# Side-chain replacements in a minibinder against an N-acetyltransferase domain

The target was an N-acetyltransferase domain-containing protein from Lachnospiraceae.

Target sequence: MKKINPFDECPVYETQSFIFRLVNEKDAEDLFTVYTDPITLKHENRDGFSGEWKLKSSDELKNAWQTEYKNRQFVRWSIISKDTSSVIGTIEIAPLPWGKWFFGTETPVGILRLDLLSSFEKQVFFSEIIYMMATELAYDFEVTKIIMKAPSNQPERVNALILNQFYPDTNKEFLYDDYYIRINTTV

Starting binder sequence: MSDEEEHKLFRAFAALGMKLQKKRGIEPNGDHAFILMKYFKEVLETGDVDKSVEELVEEIKKQ

Computed backbone of the complex, before any changes:
């Protein structure tokens, strides 16, 4: 049986504390709260919306994310807290076409993003989510090199990455500051 | 062109683009990676470096 392409059917994930499903228009109010949280905005994995979020409507955000998924640019999930049923953040993977240009070899690369409402920015939650992203999500997207940004002013995210076998990109293989890399063994 | 040659050329293109971004007051970040790849592909196809680098900076400004 062939594996379902996650761009054709977005997988749902579940961890101890959270459920992850494709971002949905009904999430708009909760996501507006996340992306207008001034602490979250300082820590977010830059996606081009920081600083301009309060100038855009939730409809514009929904349309942008739907367009990017339709064009196979990236997949973004809402993170749902099991305790409250509210959306408290997002995760994303963007496969990097032509990773050979950055890294010199044909290696399937995924850029990961993880944004959380500031009240959820705890090492235990970061580690829980990053583990699922680095294992189940990376497997589903068939990426063997995954990278995520973690600014030095967010030590709980940095520690969670290190605990999940990411290492800092000190040689700037990806070119940009504050990226961490994990390489999974291929099948 | 070999993959090794494309890799070296891309890294040179990206380094110049990032320096130009900084001169224009734009801090490089990982979101720009897809824009860099788009304009590098255009340079490979057309040979027009000046136009593609200028368009790179302008597209980044729109984000």
């Amino acid at each position: 049986m062939k594996k379902i392409n996650p761009f054709d059917e977005c997988p749902v994930y579940e961890t101890q504390s959270f459920i992850f499903r494709l971002v949905n228009e009904k999430d708009a109010e909760d996501l507006f709260t996340v992306y207008t949280d001034p602490i979250t905005l300082k820590h977010e994995n830059r996606d081009g919306f920081s600083g301009e979020w309060k100038l855009k409507s939730s409809d514009e955000l929904k349309n942008a994310w739907q367009t990017e998924y339709k064009n196979r640019q990236f997949v973004r999930w809402s993170i749902i807290s099991k305790d409250t049923s509210s959306v408290i953040g997002t995760i994303e993977i963007a496969p990097l076409p032509w990773g050979k240009w950055f890294f010199g070899t044909e290696t399937p690369v995924g850029i990961l993003r993880l944004d959380l409402l500031s009240s959820f920015e705890k090492q235990v939650f970061f580690s829980e989510i990053i583990y699922m992203m680095a294992t189940e999500l990376a497997y589903d997207f068939e990426v063997t090199k995954i990278i995520m940004k973690a600014p030095s002013n967010q030590p709980e995210r940095v520690n969670a990455l290190i605990l999940n076998q990411f290492y800092p990109d000190t040689n700037k293989e990806f070119l940009y500051d504050d990226y961490y890399i994990r390489i999974n063994t291929t099948v | 062109m070999s993959d090794e040659e494309e890799h070296k050329l891309f890294r040179a293109f990206a380094a110049l683009g990032m320096k130009l971004q900084k001169k224009r007051g734009i801090e490089p970040n990982g979101d720009h990676a897809f824009i860099l790849m788009k304009y590098f592909k255009e340079v490979l196809e057309t040979g027009d470096v000046d136009k593609s680098v200028e368009e790179l900076v302008e597209e980044i400004k729109k984000q």

All structures were modeled, and the effects on binding are predictions that have not been tested by experiment.

## 1. F10W, N29W and D31V

In the starting binder, Phe10 on the first helix packed against target Trp101 and Phe102, loop residue Asn29 grazed the target, and Asp31 on the second helix formed a salt bridge with target Arg113. The variant was predicted to bind much more weakly. It could not be placed reliably, perhaps because the tryptophans crowded the interface.

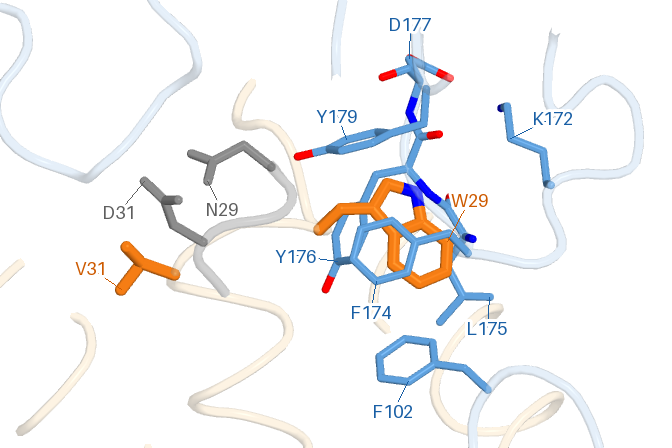
N29W and D31V laid onto the earlier pose near target Phe174, Tyr176 and Tyr179, with old side chains gray, new ones orange and target residues blue. In every panel, a dashed line is a polar contact in that particular model; the text goes by what most predictions agree on, which may be fewer bonds.

## 2. H7Q, H32N, A33Q and L44E

Binder His7 hydrogen-bonded to the backbone of target Lys100 and Trp101. His32 brushed target Tyr176, Ala33 sat against target Phe102, Phe174 and Tyr176, and Leu44 against target Trp101. Predicted binding was far weaker, with no dependable pose. Polar groups at 33 and 44 may have suited their aromatic surroundings poorly.

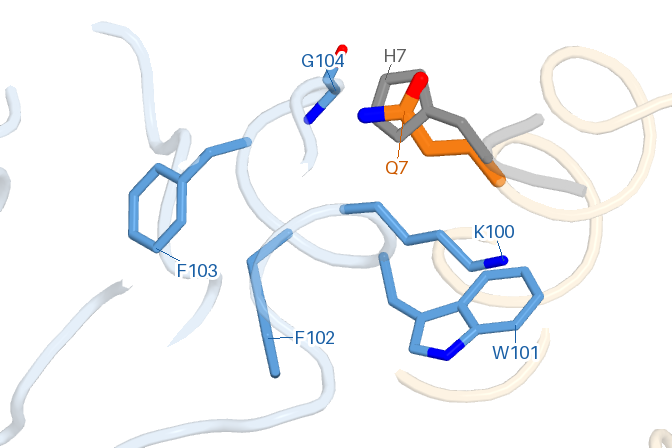
H7Q beside target residues Lys100 to Gly104.

## 3. N29R, K41E and V43F

Binder Asn29 lay at the fringe of target Arg46, Lys149 and Tyr176, Lys41 skimmed target Trp98 and Trp101, and Val43 made no stable contact. These replacements were predicted to improve binding greatly, and the variant became the parent sequence.

Binder Gly30 gained a backbone hydrogen bond to target Asp47, which may have reflected a better-seated loop. Yet Arg29 approached the like-charged target Arg46, Asp31 lost its salt bridge, and Glu41 and Phe43 contributed little contact, so the size of the gain remained unexplained.

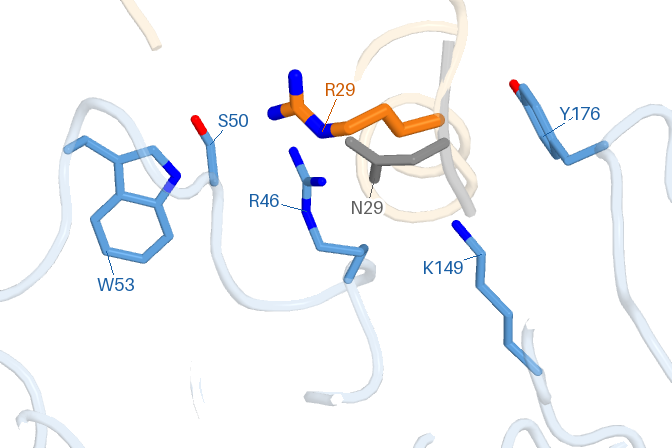
N29R near target Arg46, Lys149 and Tyr176.

## 4. L16K, F40M, E41M and D50E

Binder Phe40 rested on target Trp101, which Glu41 only grazed, while Leu16 and Asp50 had no lasting contacts. The variant was predicted to bind more tightly and became the parent sequence. Met40 stayed on Trp101, Met41 packed against target Trp98 and Trp101, and binder Phe10 reached target Leu175. Flexible nonpolar chains plausibly covered the tryptophans better, although no replacement was tested alone.

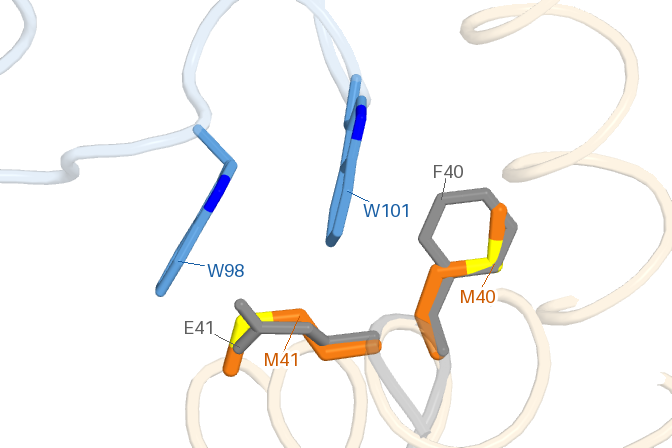
E41M and F40M beside target Trp98 and Trp101.

## 5. K23E

Lys23, on the binder's first helix, had no persistent contact with the target. Reversing its charge left predicted binding essentially unchanged, and the parent sequence was kept. Glu23 likewise stayed clear of the interface.

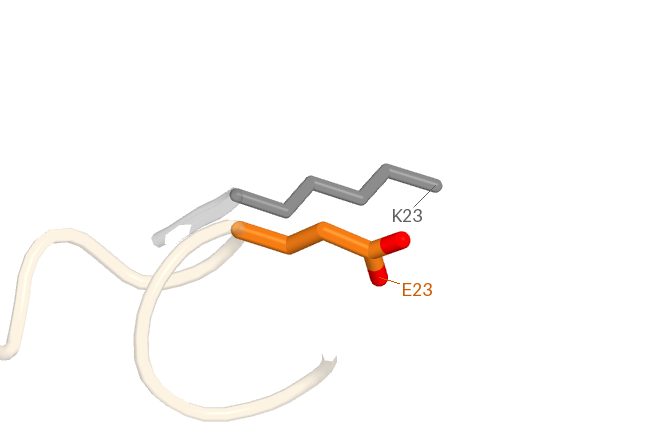
K23E, with no target residue near enough to be drawn.

## 6. D31F, F34T and M40H

On the binder's second helix, Asp31 lay against the like-charged target Asp47, Phe34 against target Ala94, Leu96 and Ile111, and Met40 against target Trp101. The replacements were predicted to impair binding. Phe31 and His40 kept their partners, but Thr34 lost contact, suggesting that it was too short and polar for this hydrophobic patch.

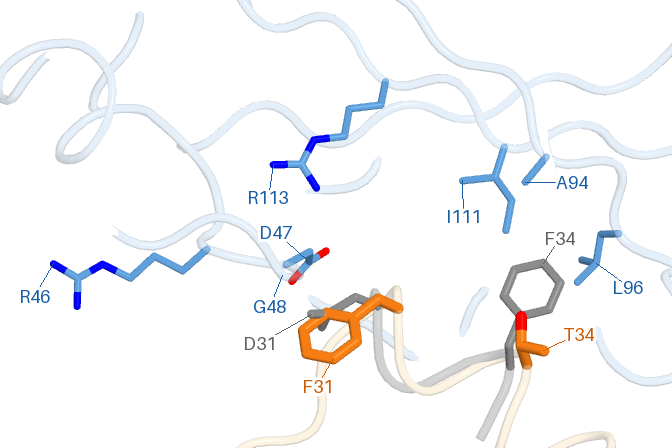
D31F and F34T near target Asp47, Ala94, Leu96 and Ile111.

## 7. E6W, H7M, R11Y and G30Y

Binder Glu6 paired with target Lys100 and hydrogen-bonded to target Trp101. His7 bonded to the target backbone at Trp101, and Arg11 at Phe102, Lys172 and Glu173, while the Gly30 backbone bonded to target Asp47. Predicted binding was much weaker, and the pose was uncertain. Losing several polar anchors together was a likely cause.

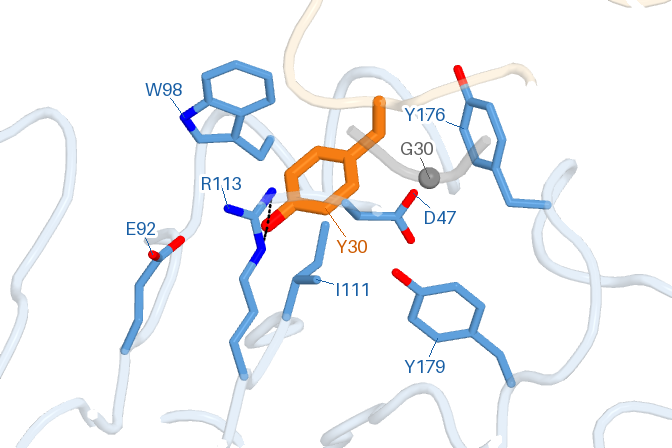
G30Y near target Asp47, Arg113 and Tyr176.

## 8. M18F

Met18, on the binder's first helix, packed against target Leu175 and Tyr176. The variant was predicted to bind about as tightly as the parent sequence, which was retained. Phe18 touched the same residues, so either hydrophobic side chain appeared adequate.

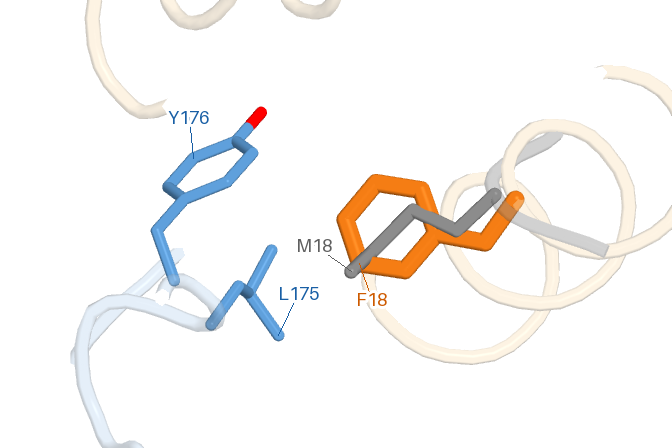
M18F beside target Leu175 and Tyr176.

## 9. F10M, R11Y, R29N and L44Q

Binder Phe10 contacted target Trp101, Phe102 and Leu175, and Arg11 made its backbone hydrogen bonds. Arg29 skimmed target Arg46, Asp47 and Tyr176, and Leu44 rested on target Trp101. The replacements were predicted to impair binding severely.

The pose shifted, with Met10 holding only Trp101 and Gln44 hardly reaching it. Tyr11 packed against target Phe102 and Leu175 but bonded only to target Lys172, probably because a hydroxyl cannot match arginine's multiple hydrogen-bond donors.

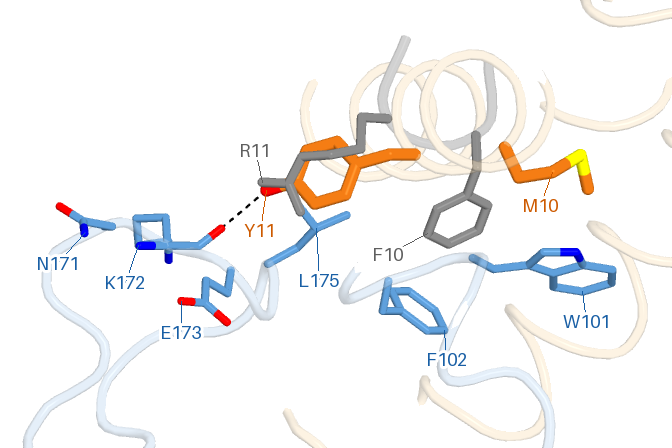
R11Y and F10M near target Trp101, Phe102, Lys172 and Leu175.

## 10. E6R, R11Q, E27I and L44M

Binder Glu6 formed a salt bridge with target Lys100, Arg11 bonded to the target backbone, Glu27 lay near the like-charged target Asp177, and Leu44 touched target Trp101. The variant was predicted to bind far more weakly and gave no trustworthy pose. Repulsion between Arg6 and Lys100, or the shorter reach of Gln11, may have contributed.

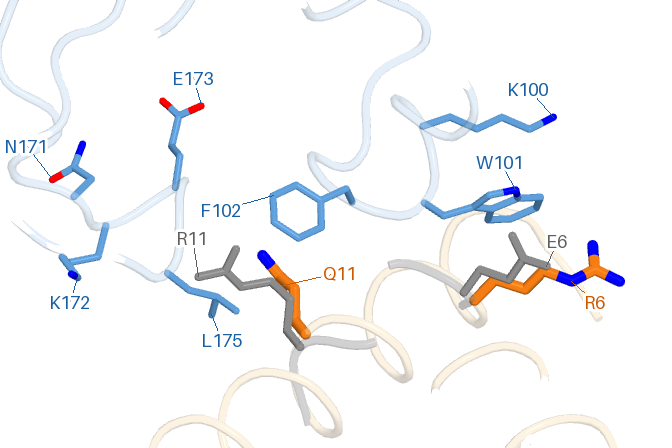
R11Q and E6R near target Lys100, Phe102, Lys172 and Glu173.

## 11. H7D, R29S, D31R and F34K

Binder His7 bonded to target Trp101 and packed against target Phe103 and Gly104. Arg29 and Asp31 bordered target Asp47, and Phe34 covered the patch around target Leu96. Predicted binding was far weaker.

The binder adopted a different pose, in which Asp7 paired with target Lys100, Arg31 paired with target Glu68, and Lys34 left the patch. The new salt bridges apparently could not compensate for the lost packing.

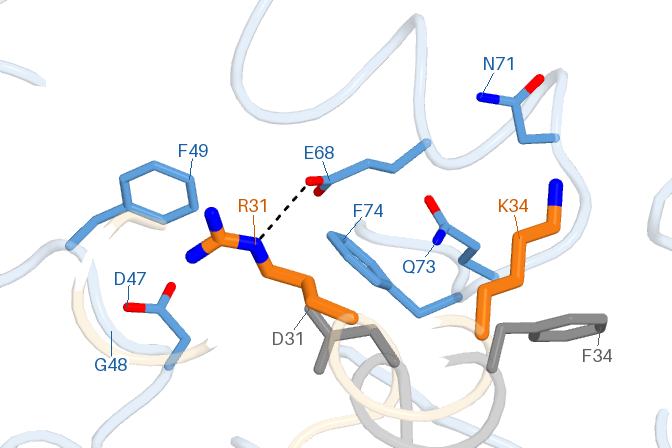
D31R and F34K near target Phe49, Glu68, Gln73 and Phe74, with the old binder laid onto the new pose.

## 12. H7V, R29W, A33M and L36W

Binder His7 bonded to the backbone of target Trp101, Ala33 sat among the target's aromatic rings, and Arg29 and Leu36 brushed target Tyr176 and other nearby residues. The replacements were predicted to impair binding greatly, and no reliable pose emerged. Valine could not supply a side-chain hydrogen bond, and the added bulk elsewhere may have obstructed close approach.

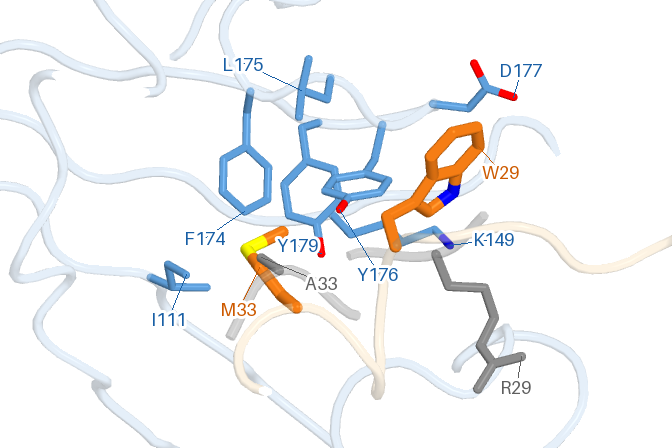
A33M and R29W laid onto the earlier pose near target Phe174, Tyr176 and Tyr179.

## 13. E6N, R11L, R29E and A33F

Binder Glu6 and Arg11 provided polar anchors, Arg29 grazed target Arg46, and Ala33 contacted target Phe102, Phe174 and Tyr176. The variant was predicted to bind much more weakly.

Asn6 and Leu11 lacked the former polar bonds, and Phe33 exchanged target Phe174 for Ile111. The pose shifted, and binder Met18 and Pro28 lost Tyr176, possibly because the larger ring at 33 pushed the surfaces apart.

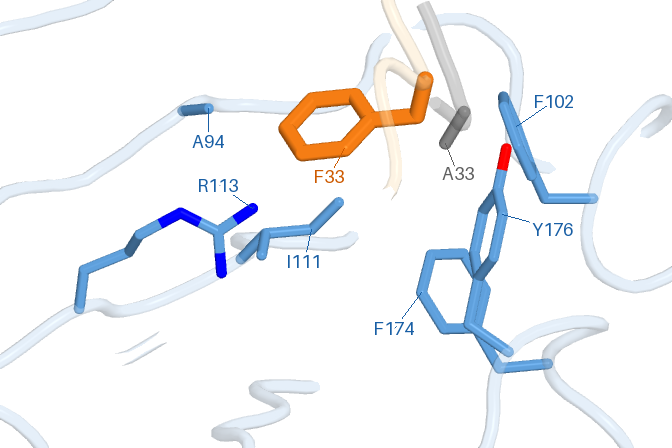
A33F among target Phe102, Ile111, Phe174 and Tyr176.

## 14. M37I

Met37, on the binder's second helix, packed against target Leu96, Trp98, Trp101 and Phe102. Predicted binding was stronger with isoleucine, and this variant became the parent sequence. Ile37 kept the aromatic partners and touched target Pro97 instead of Leu96. Its branched, less flexible side chain may have fitted the hollow more snugly.

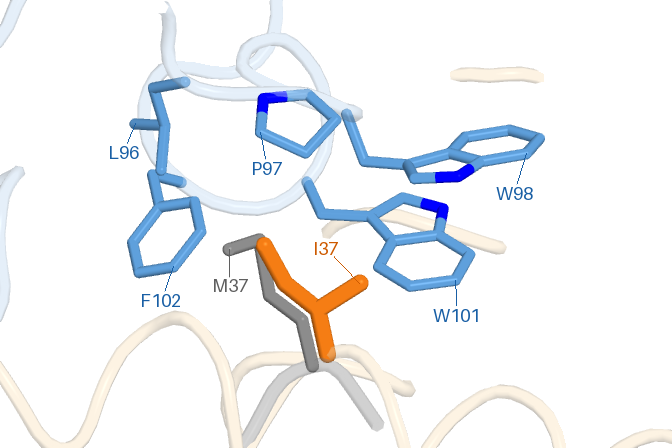
M37I among target Leu96, Pro97, Trp98, Trp101 and Phe102.

## 15. E6R, F10M and A33G

Binder Glu6 hydrogen-bonded to target Trp101, while Phe10 and Ala33 both packed against target Phe102 and its hydrophobic neighbors. The variant was predicted to bind far more weakly and could not be positioned with confidence. Arginine cannot accept a hydrogen bond as glutamate does, and glycine may have both reduced packing and loosened the helix.

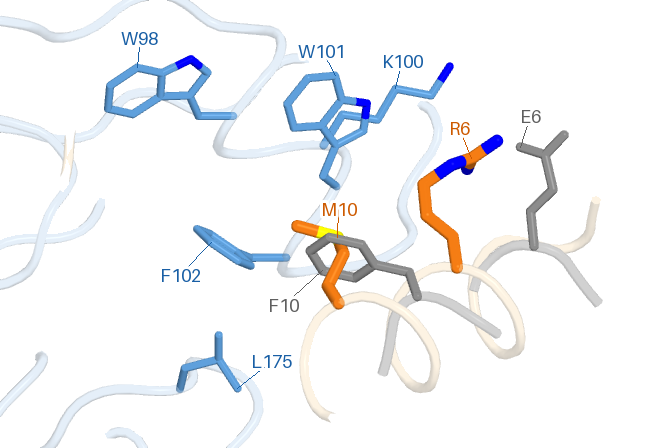
F10M and E6R near target Lys100, Trp101, Phe102 and Leu175.

## 16. P28F, A33V and F34I

Binder Pro28 rested on target Tyr176, Ala33 on target Phe102, Phe174 and Tyr176, and Phe34 on target Leu96, Pro97 and Ile111. The replacements were predicted to impair binding severely. Phe28 and Val33 kept their partners, but Ile34 merely grazed Pro97, suggesting that position 34 needed reach as well as hydrophobicity.

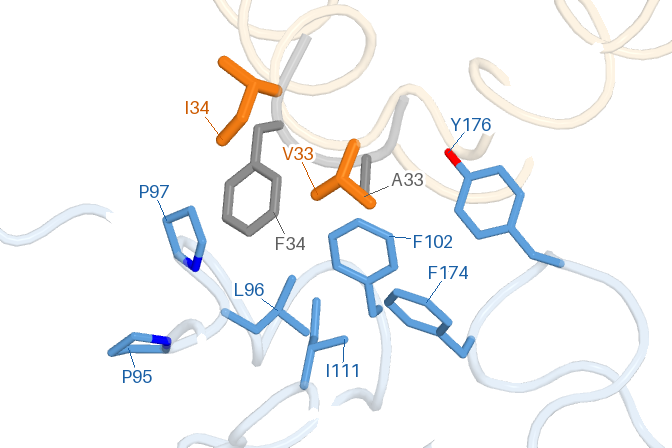
A33V and F34I near target Leu96, Pro97, Ile111 and Phe174.

## The resulting design

Variant 14 was the best overall, with a confidently modeled interface and predicted binding far stronger than at the start. It carried L16K, N29R, M37I, F40M, K41M, V43F and D50E.

Final binder sequence: MSDEEEHKLFRAFAAKGMKLQKKRGIEPRGDHAFILIKYMMEFLETGDVEKSVEELVEEIKKQ

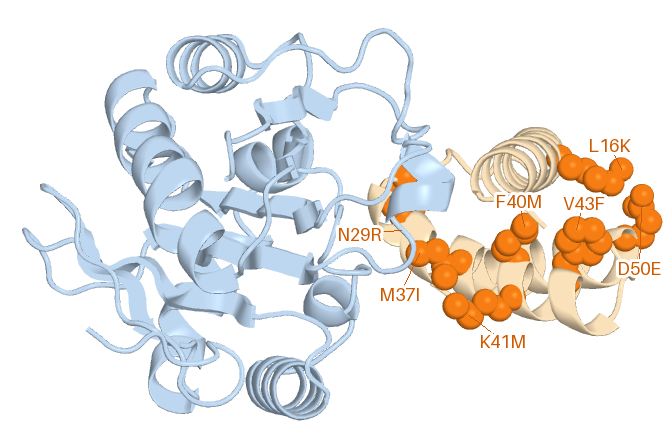
The whole final complex, with the target pale blue, the binder pale orange and side chains that differ from the start as orange spheres.

The predictions favored nonpolar cover around target Trp101 and Phe102, supplied by binder Phe10, Ile37, Met40, Met41 and Leu44. They also favored a large aromatic residue at binder position 34, against target Leu96 and Ile111, and alanine at 33, against target Phe174 and Tyr176. Binder Glu6, His7 and Arg11 added hydrogen bonds, the latter two to the target backbone, and the loop bearing Arg29 and Gly30 met target Arg46 and Asp47.

Only M37I was isolated as a gain, and M18F and K23E as neutral, so the other preferences were inferred from combined replacements. Within that limit, the predictions favored keeping the polar anchors at binder positions 6, 7 and 11, and avoiding any change of size at 33, short or charged residues at 34, and polar residues at 44.